The site to be covered on this Roadblock/LAMTOR2 domain-containing protein from Thermofilum poses a mixed chemical problem. A leucine-rich helix lies beside a beta strand, with charged residues around them, so a binder has to bury greasy surface while leaving polar groups with either water or a partner.

The target sequence: MSAPEIVEEFVVDADSLREKLMKMGVNSIVIAKNDEIKYKYPRDFNAEELVYKVKTLLYLLGQENQSFFVKPSNEVIFVFRADDALVIFAGDLDEKFEEEYSFVARLFLSEIA

The starting minibinder, 91 residues long: MVKGMQSEPVLVIENGEPIYEVKYRVFINMFGEDLETVKTIKAPATESLKDISERFVSRVLTRKGSKDTFEVEDDGTIHLYDEDGNEIKVN

Here is the predicted structure of the unmutated complex.
């Protein structure tokens, strides 16, 4: 049995990713996969309603982009799509950080898998 | 209800081919909420901006089940009209 690798001291987990997103203006997070909510923050957040709204919009517009923004009057919503998964960040987001949001979304989805 | 659509075309070269990259800014009310979002469409520059926009608008209105009508200018600019013929404008 070999010794544990020291590199594992830097653990990337959902809580650390959430804190990074909050510093980037994200107040709410939803990850849905296979039509099932896999992660939501805050815990009392109505994630199902947000997923339904986003899916309806994807259908109406025929949206094929891997990521895009939706702007209701009181916030900015970032949507990231990967295969059977949907990652949604909402809050005081800045569209200039689209690549950063996408990068974190991929990491978050990988962690939750 | 679709409240407005703004067309923002750009001609780009991809792999040596001219491509229209058209950003459609869509203003839509759904579930009692006003939303703004962008859909980007790529098409060969051999296709007219008018045709690209007509196809997009027609599909959205059909999927929404809307009785609204539309006209598209040669440059791809979209005008929406309600069933009474009044132009629907953003703001």
């Amino acid at each position: 049995m070999s010794a544990p690798e020291i590199v594992e001291e830097f653990v990337v987990d959902a809580d650390s990713l959430r804190e990074k997103l909050m510093k980037m203006g994200v107040n709410s997070i939803v990850i849905a996969k296979n039509d099932e909510i896999k992660y939501k923050y805050p815990r009392d957040f109505n994630a199902e309603e947000l997923v339904y709204k986003v899916k309806t919009l994807l259908y109406l517009l025929g949206q094929e982009n891997q990521s895009f923004f939706v702007k209701p009057s009181n916030e900015v919503i970032f949507v990231f799509r990967a295969d059977d998964a949907l990652v949604i960040f909402a809050g005081d987001l800045d569209e200039k950080f689209e690549e950063e949001y996408s990068f974190v979304a991929r990491l978050f989805l990988s962690e939750i898998a | 209800m679709v409240k407005g659509m703004q067309s923002e075309p750009v001609l780009v070269i991809e792999n040596g081919e001219p491509i229209y990259e058209v950003k459609y800014r869509v203003f839509i009310n759904m579930f009692g909420e006003d939303l703004e979002t962008v859909k980007t469409i790529k098409a060969p520059a051999t296709e007219s901006l008018k045709d690209i926009s007509e196809r997009f608008v027609s599909r959205v209105l059909t999927r929404k089940g809307s009785k609204d009508t539309f006209e598209v200018e040669d440059d791809g600019t979209i005008h929406l009209y309600d069933e009474d013929g009044n132009e629907i404008k953003v703001n």

Nothing here is measured: both the structures and the outcomes are computed predictions. Each candidate is made from the best design so far, which I call the parent. Edits are always in the binder, and target residues are labelled as such.

## Candidate 1: E36->R

E36->R, in strand 3, is predicted to weaken binding greatly. In the parent, E36 pairs its backbone with target K71 and forms a salt bridge to that lysine. The variant cannot be placed reliably, plausibly because arginine turns an attraction into a repulsion just where the strands meet.

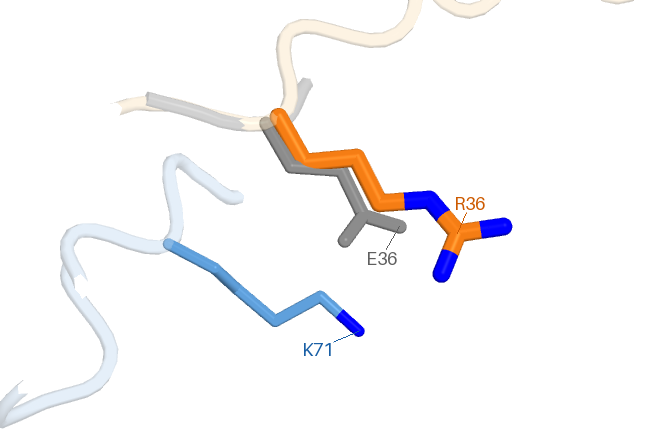
E36->R beside target K71, with the variant laid onto the parent's pose; the old side chain is gray, the new one orange and target residues blue. In every panel, a dashed line is a polar contact in that particular model; the discussion ignores those that don't recur across predictions.

## Candidate 2: F56->S and V60->W

With F56->S and V60->W in helix 1, the design is predicted to bind far worse. The parent's V60 rests against target L61, which F56 only grazes. No dependable complex emerges, so the loss could come from removing one ring, crowding in another, or both.

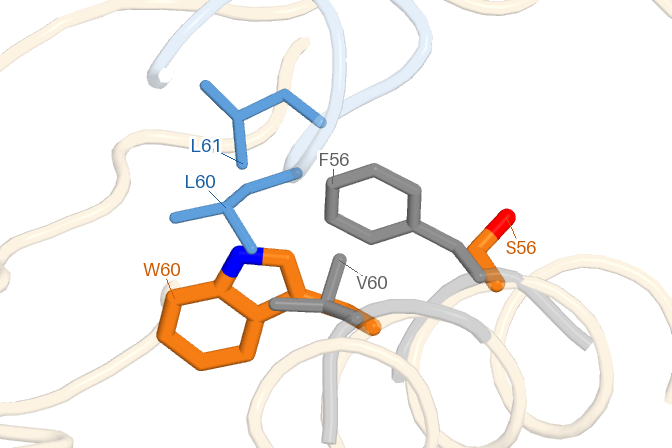
F56->S and V60->W near target L60 and L61.

## Candidate 3: E33->D and T37->V

Together, E33->D and T37->V in strand 3 are predicted to strengthen binding. The shorter D33 gives up a salt bridge to target K53 and packing against target P72. T37 lies against target L57 and V70 and hydrogen-bonds to the backbone of target F69, whereas V37 meets target L61. Replacing a hydroxyl with a methyl probably suits that leucine surface.

Elsewhere, binder K23 and R25 gain salt bridges to target E95, although binder E36 also nears that acid and V26, M30 and F31 lose some packing. This comparison cannot separate the two edits, and both go into the new parent.

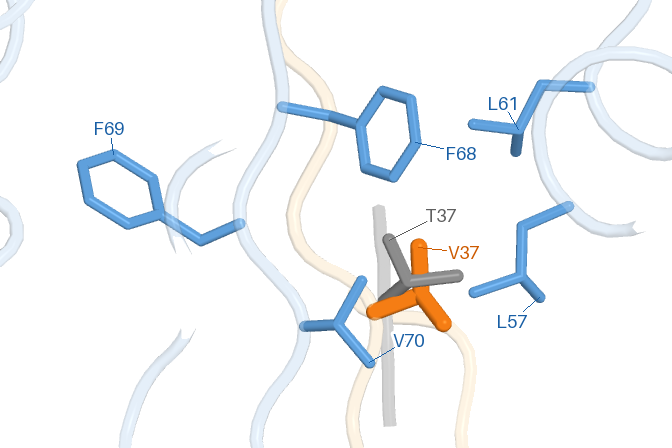
T37->V among target L57, L61, F68, F69 and V70.

## Candidate 4: F31->D

The loop edit F31->D leaves predicted binding about the same. The phenylalanine lies across target K53, T56 and L57, while the aspartate finds no lasting partner. Other contacts may compensate, as binder M30 reaches target T56 and binder D33 pairs with target K53. The parent keeps F31.

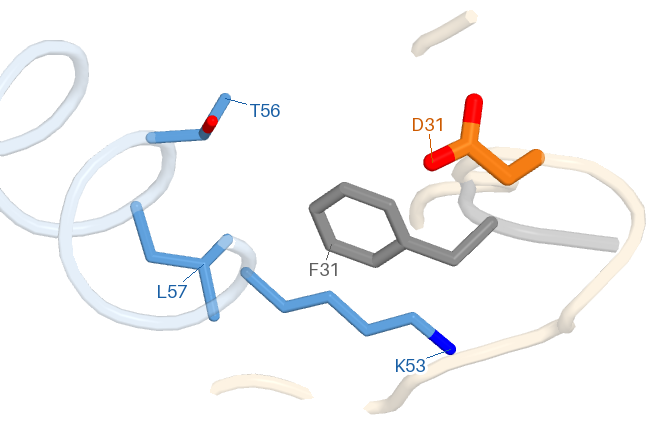
F31->D beside target K53, T56 and L57.

## Candidate 5: V38->W

V38->W, in strand 3, is predicted to weaken binding sharply. Valine pairs its backbone with target F69 and touches target F69 and E95. Tryptophan keeps all this, reaches target K71 and V76, and adds a hydrogen bond to target E95. Binder E36 does lose its packing against target K71, but the contacts do not really explain so large a drop.

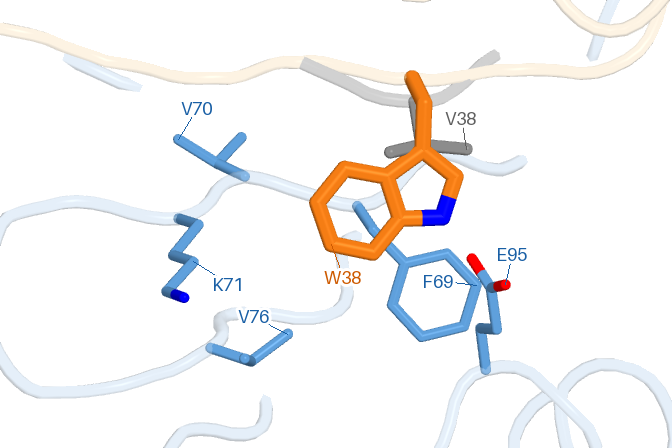
V38->W with target F69, V70, K71, V76 and E95.

## Candidate 6: K23->R and L35->D

Combining K23->R in strand 2 with L35->D in strand 3 gives a design predicted to bind far worse. In the parent, K23 pairs with target E95 and L35 covers target V70 and P72. The variant's placement is uncertain. I suspect the aspartate, which puts charge against nonpolar surface, but neither edit is tested alone.

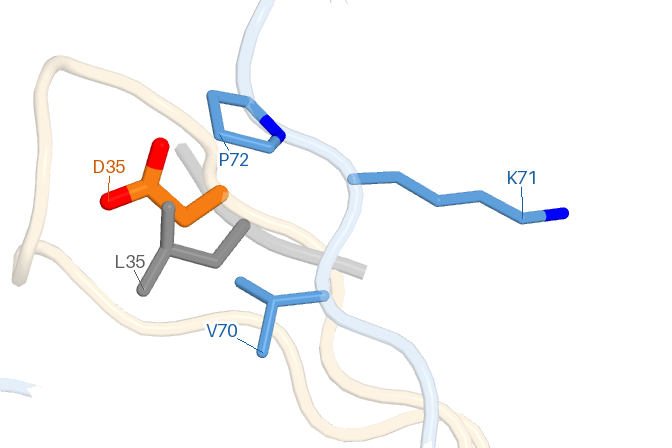
L35->D next to target V70, K71 and P72.

## Candidate 7: M30->I and V38->M

M30->I in strand 2 and V38->M in strand 3 are predicted to weaken binding severely. The parent sets M30 against target L57 and V38 against target F69 and E95. Both replacements remain hydrophobic, which suggests a problem of shape, though there is no trustworthy complex to inspect.

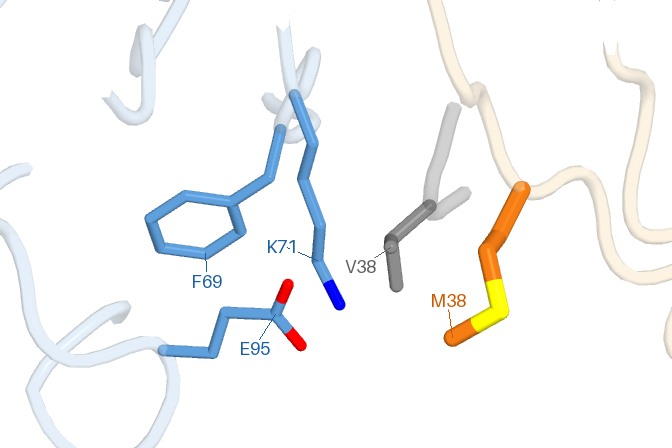
V38->M near target F69, K71 and E95.

## Candidate 8: F56->A

With F56->A alone, the design is predicted to bind much worse. In this parent, the ring extends from helix 1 to target L61, which alanine cannot reach. Along the same helix, V60 loses its packing with target L60, and R63 with target Y59. The phenylalanine therefore seems to help seat the whole helix.

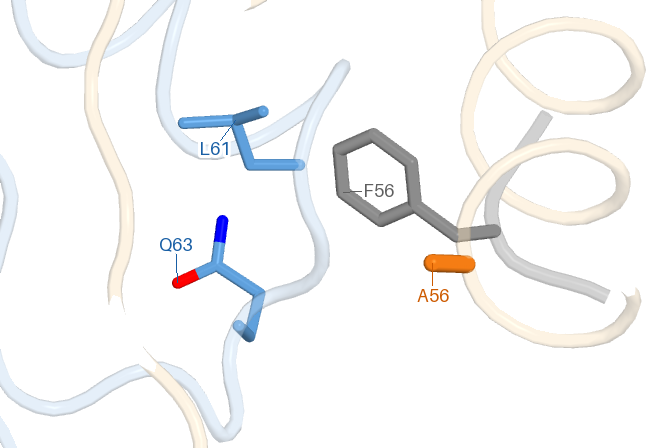
F56->A beside target L61 and Q63.

## Candidate 9: V38->A and V60->R

Much weaker binding is predicted for V38->A in strand 3 with V60->R in helix 1. A38 keeps the backbone hydrogen bond to target F69 but loses the packing against target F69 and E95. R60 trades target L60 for L61, adding a salt bridge to target E64 and a hydrogen bond to target Q66. Binder F56 and K64 also lose their leucine contacts, and the new polar links apparently cannot repay the lost packing.

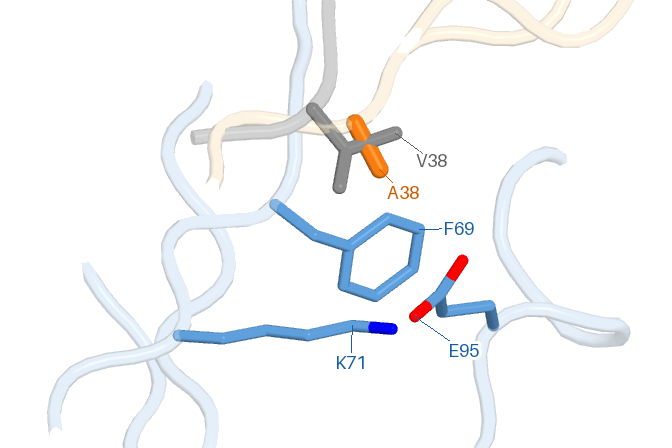
V38->A with target F69, K71 and E95.

## Candidate 10: R25->V and F56->Y

The pair R25->V, in strand 2, and F56->Y, in helix 1, is predicted to weaken binding. Removing the arginine relieves a like-charge approach to target K71 but sacrifices a salt bridge to target E95. Tyrosine fails to hold the phenylalanine's contact with target L61, although binder I28 now touches that residue. Either loss could be responsible.

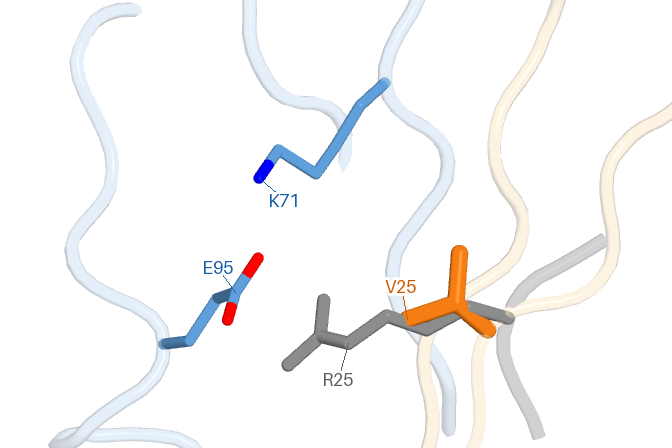
R25->V near target K71 and E95.

## Candidate 11: E36->D and K39->T

Carrying E36->D and K39->T in strand 3, this candidate is predicted to bind worse. D36 preserves the backbone pairing with target K71. Position 39 leaves target F68 to touch target L61 and hydrogen-bond to target Q63. The cost may lie elsewhere, since binder K23 loses its salt bridge to target E95 and binder V38 loses its packing.

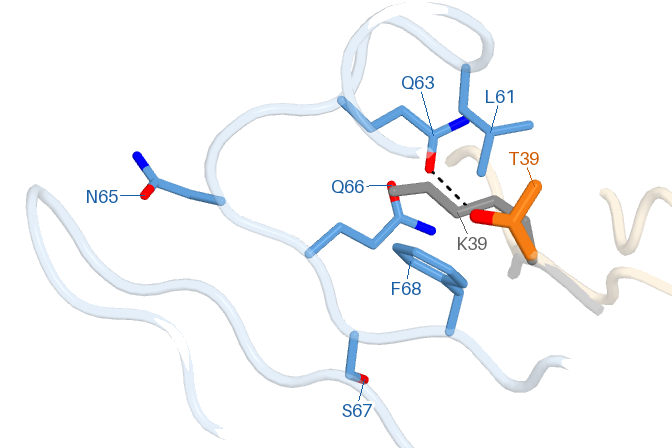
K39->T among target L61, Q63, N65, Q66, S67 and F68.

## Candidate 12: V37->M

V37->M is predicted to weaken binding greatly. The parent's valine sits on strand 3 against target L61, and with methionine the binder has no reliable placement. A long, flexible side chain may not fit where the compact, beta-branched valine and threonine do.

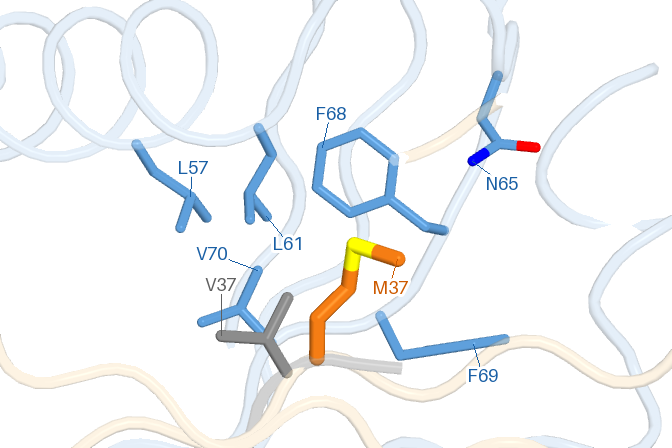
V37->M with target L57, L61, N65, F68, F69 and V70.

## Candidate 13: K39->L

With K39->L in strand 3, the design is predicted to bind better. Lysine leans on target F68, whereas leucine joins binder V37 against target L61. The likely benefit is a fully nonpolar cover for that leucine, even though binder V38 loses its packing against target F69. This candidate becomes the parent.

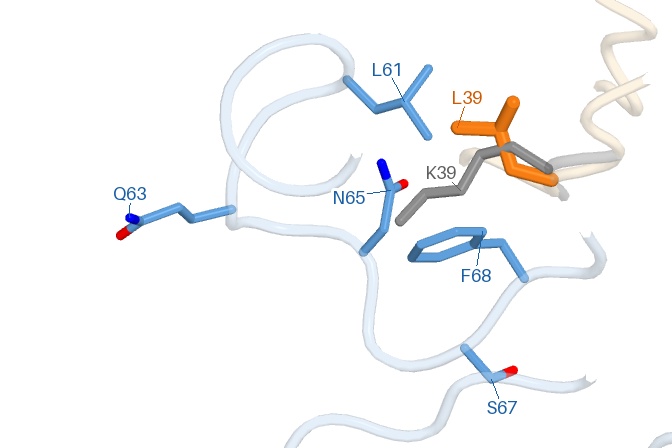
K39->L among target L61, Q63, N65, S67 and F68.

## Candidate 14: N29->S and D33->E

Predicted binding hardly moves with N29->S in strand 2 and D33->E in strand 3. Neither residue at 29 engages the target consistently. D33 only brushes target P72 and S73, and E33 similarly brushes target K53 and P72, so the acid's length seems unimportant. The parent stays.

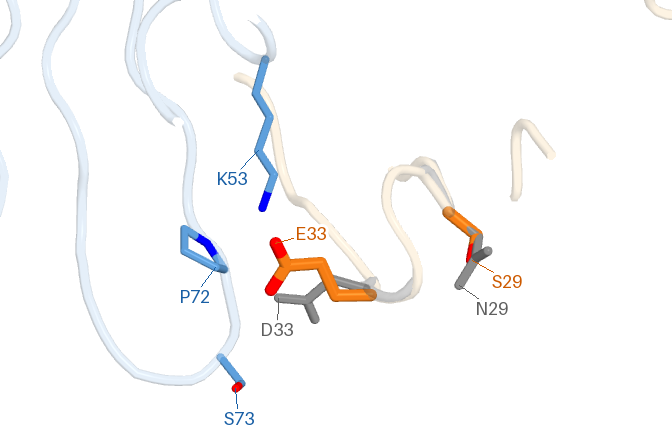
D33->E and N29->S, with target K53, P72 and S73.

## Candidate 15: E54->R and I78->V

E54->R in helix 1 and I78->V in strand 5 are predicted to leave binding essentially unchanged. Neither position holds a target contact before or after, which probably explains why even a charge reversal is tolerated. Neither edit is kept.

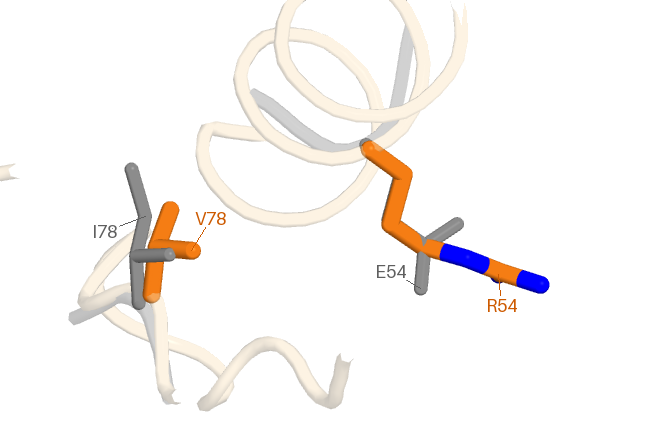
E54->R and I78->V, with no target residue near enough to draw.

## Candidate 16: F70->Y

After F70->Y in strand 4, the design is predicted to bind about as well as the parent. Both rings lie away from the target. Binder V37 loses contact with target F68 at no evident cost, and the edit is not carried forward.

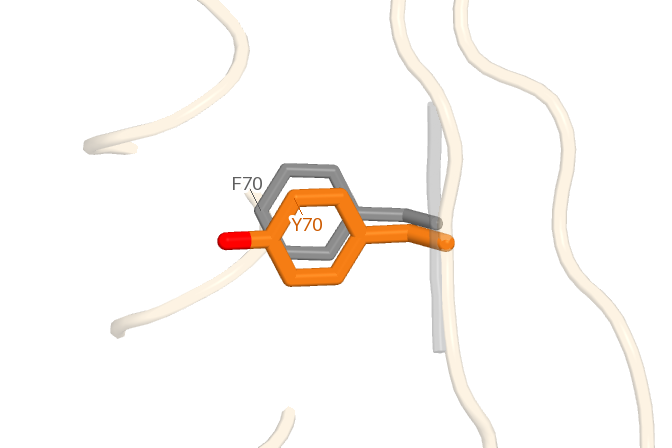
F70->Y, with no target residue close enough to show.

## Candidate 17: D33->E and V37->T

Restoring two starting residues in strand 3, with D33->E and V37->T, is predicted to weaken binding. E33 regains its salt bridge to target K53. T37 leaves target L61 and F68 for target V70 and a hydrogen bond to the backbone of target F69. Binder V26, M30 and F31 recover packing, but K23 and R25 lose their salt bridges to target E95.

Because D33->E makes little difference in candidate 14, position 37 is the likelier cause, both here and in candidate 3.

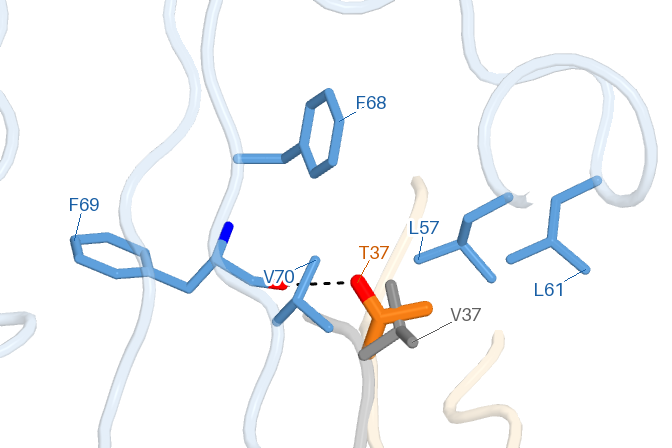
V37->T among target L57, L61, F68, F69 and V70.

## Candidate 18: I28->Y and V60->Y

The design with I28->Y in strand 2 and V60->Y in helix 1 is predicted to bind worse. I28 only skims target L60, while Y28 lies against target L57 and L61. Position 60 also moves from target L60 to L61. The rings may displace their neighbours, since binder L35, V37 and R59 lose contact with target V70, F68 and G62, respectively.

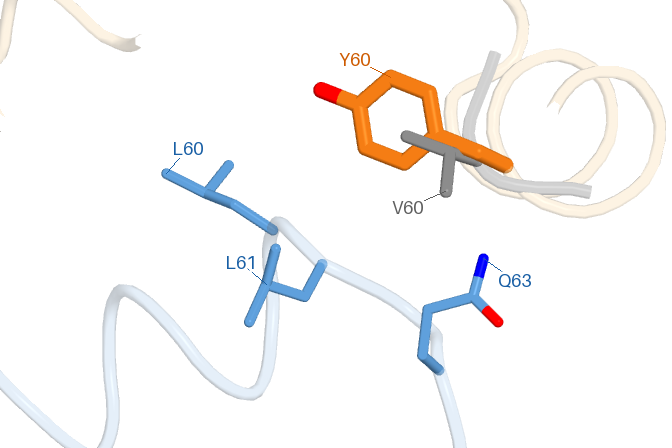
V60->Y near target L60, L61 and Q63, with the parent laid onto the new pose.

## Candidate 19: E36->A and R63->I

E36->A in strand 3 and R63->I in helix 1 are predicted to weaken binding by a wide margin. In the parent, E36 lies along target K71, while R63 hydrogen-bonds to the backbone of target Y59 and rests against target Y59 and L60. Alanine offers little packing, and isoleucine's side chain cannot donate a hydrogen bond. Either could matter, but the variant gives no credible complex to check.

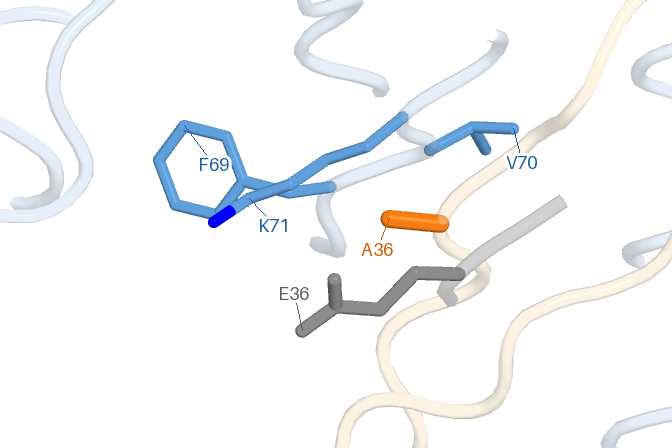
E36->A beside target F69, V70 and K71, with the variant laid onto the parent's pose.

## What the target wants

The best design is candidate 13, which carries E33->D, T37->V and K39->L. It is predicted to bind far better than the start, and its interface is modelled with confidence.

Its sequence: MVKGMQSEPVLVIENGEPIYEVKYRVFINMFGDDLEVVLTIKAPATESLKDISERFVSRVLTRKGSKDTFEVEDDGTIHLYDEDGNEIKVN

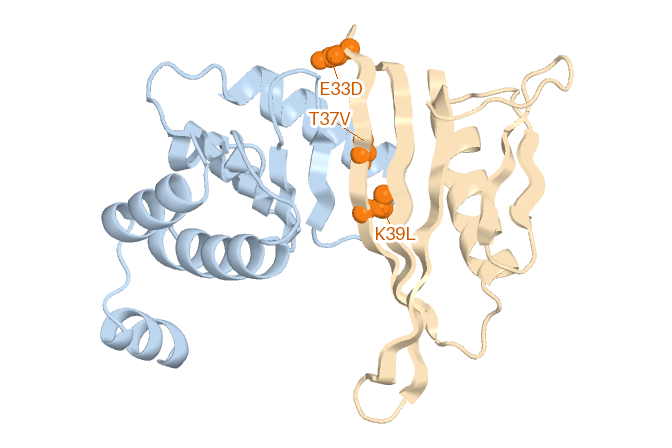
The whole final complex, with the target pale blue, the binder pale orange and side chains that differ from the start as orange spheres.

The predictions favor a binder strand that pairs its backbone with target K71 and F69 through positions 36 and 38. Along it they favor nonpolar side chains of modest size: leucine at 35 over target V70 and P72, valine at 37 against target L61 and F68, and leucine at 39 against target L61. Glutamate at 36 and valine at 38 fare best among the residues tried.

Around that strand, the favored design places basic residues at 23 and 25 near target E95. Its helix keeps phenylalanine at 56, with V60, R63 and K64 covering target L60, although only 56 is tested alone. Binder positions 31 and 33 appear more forgiving.

The clearest things to avoid are arginine at 36, methionine at 37, tryptophan at 38 and alanine at 56. Paired edits also argue, less directly, against charge at 35 and large side chains at 60. On this surface, the predictions favor a close nonpolar fit over added bulk or extra polar contacts.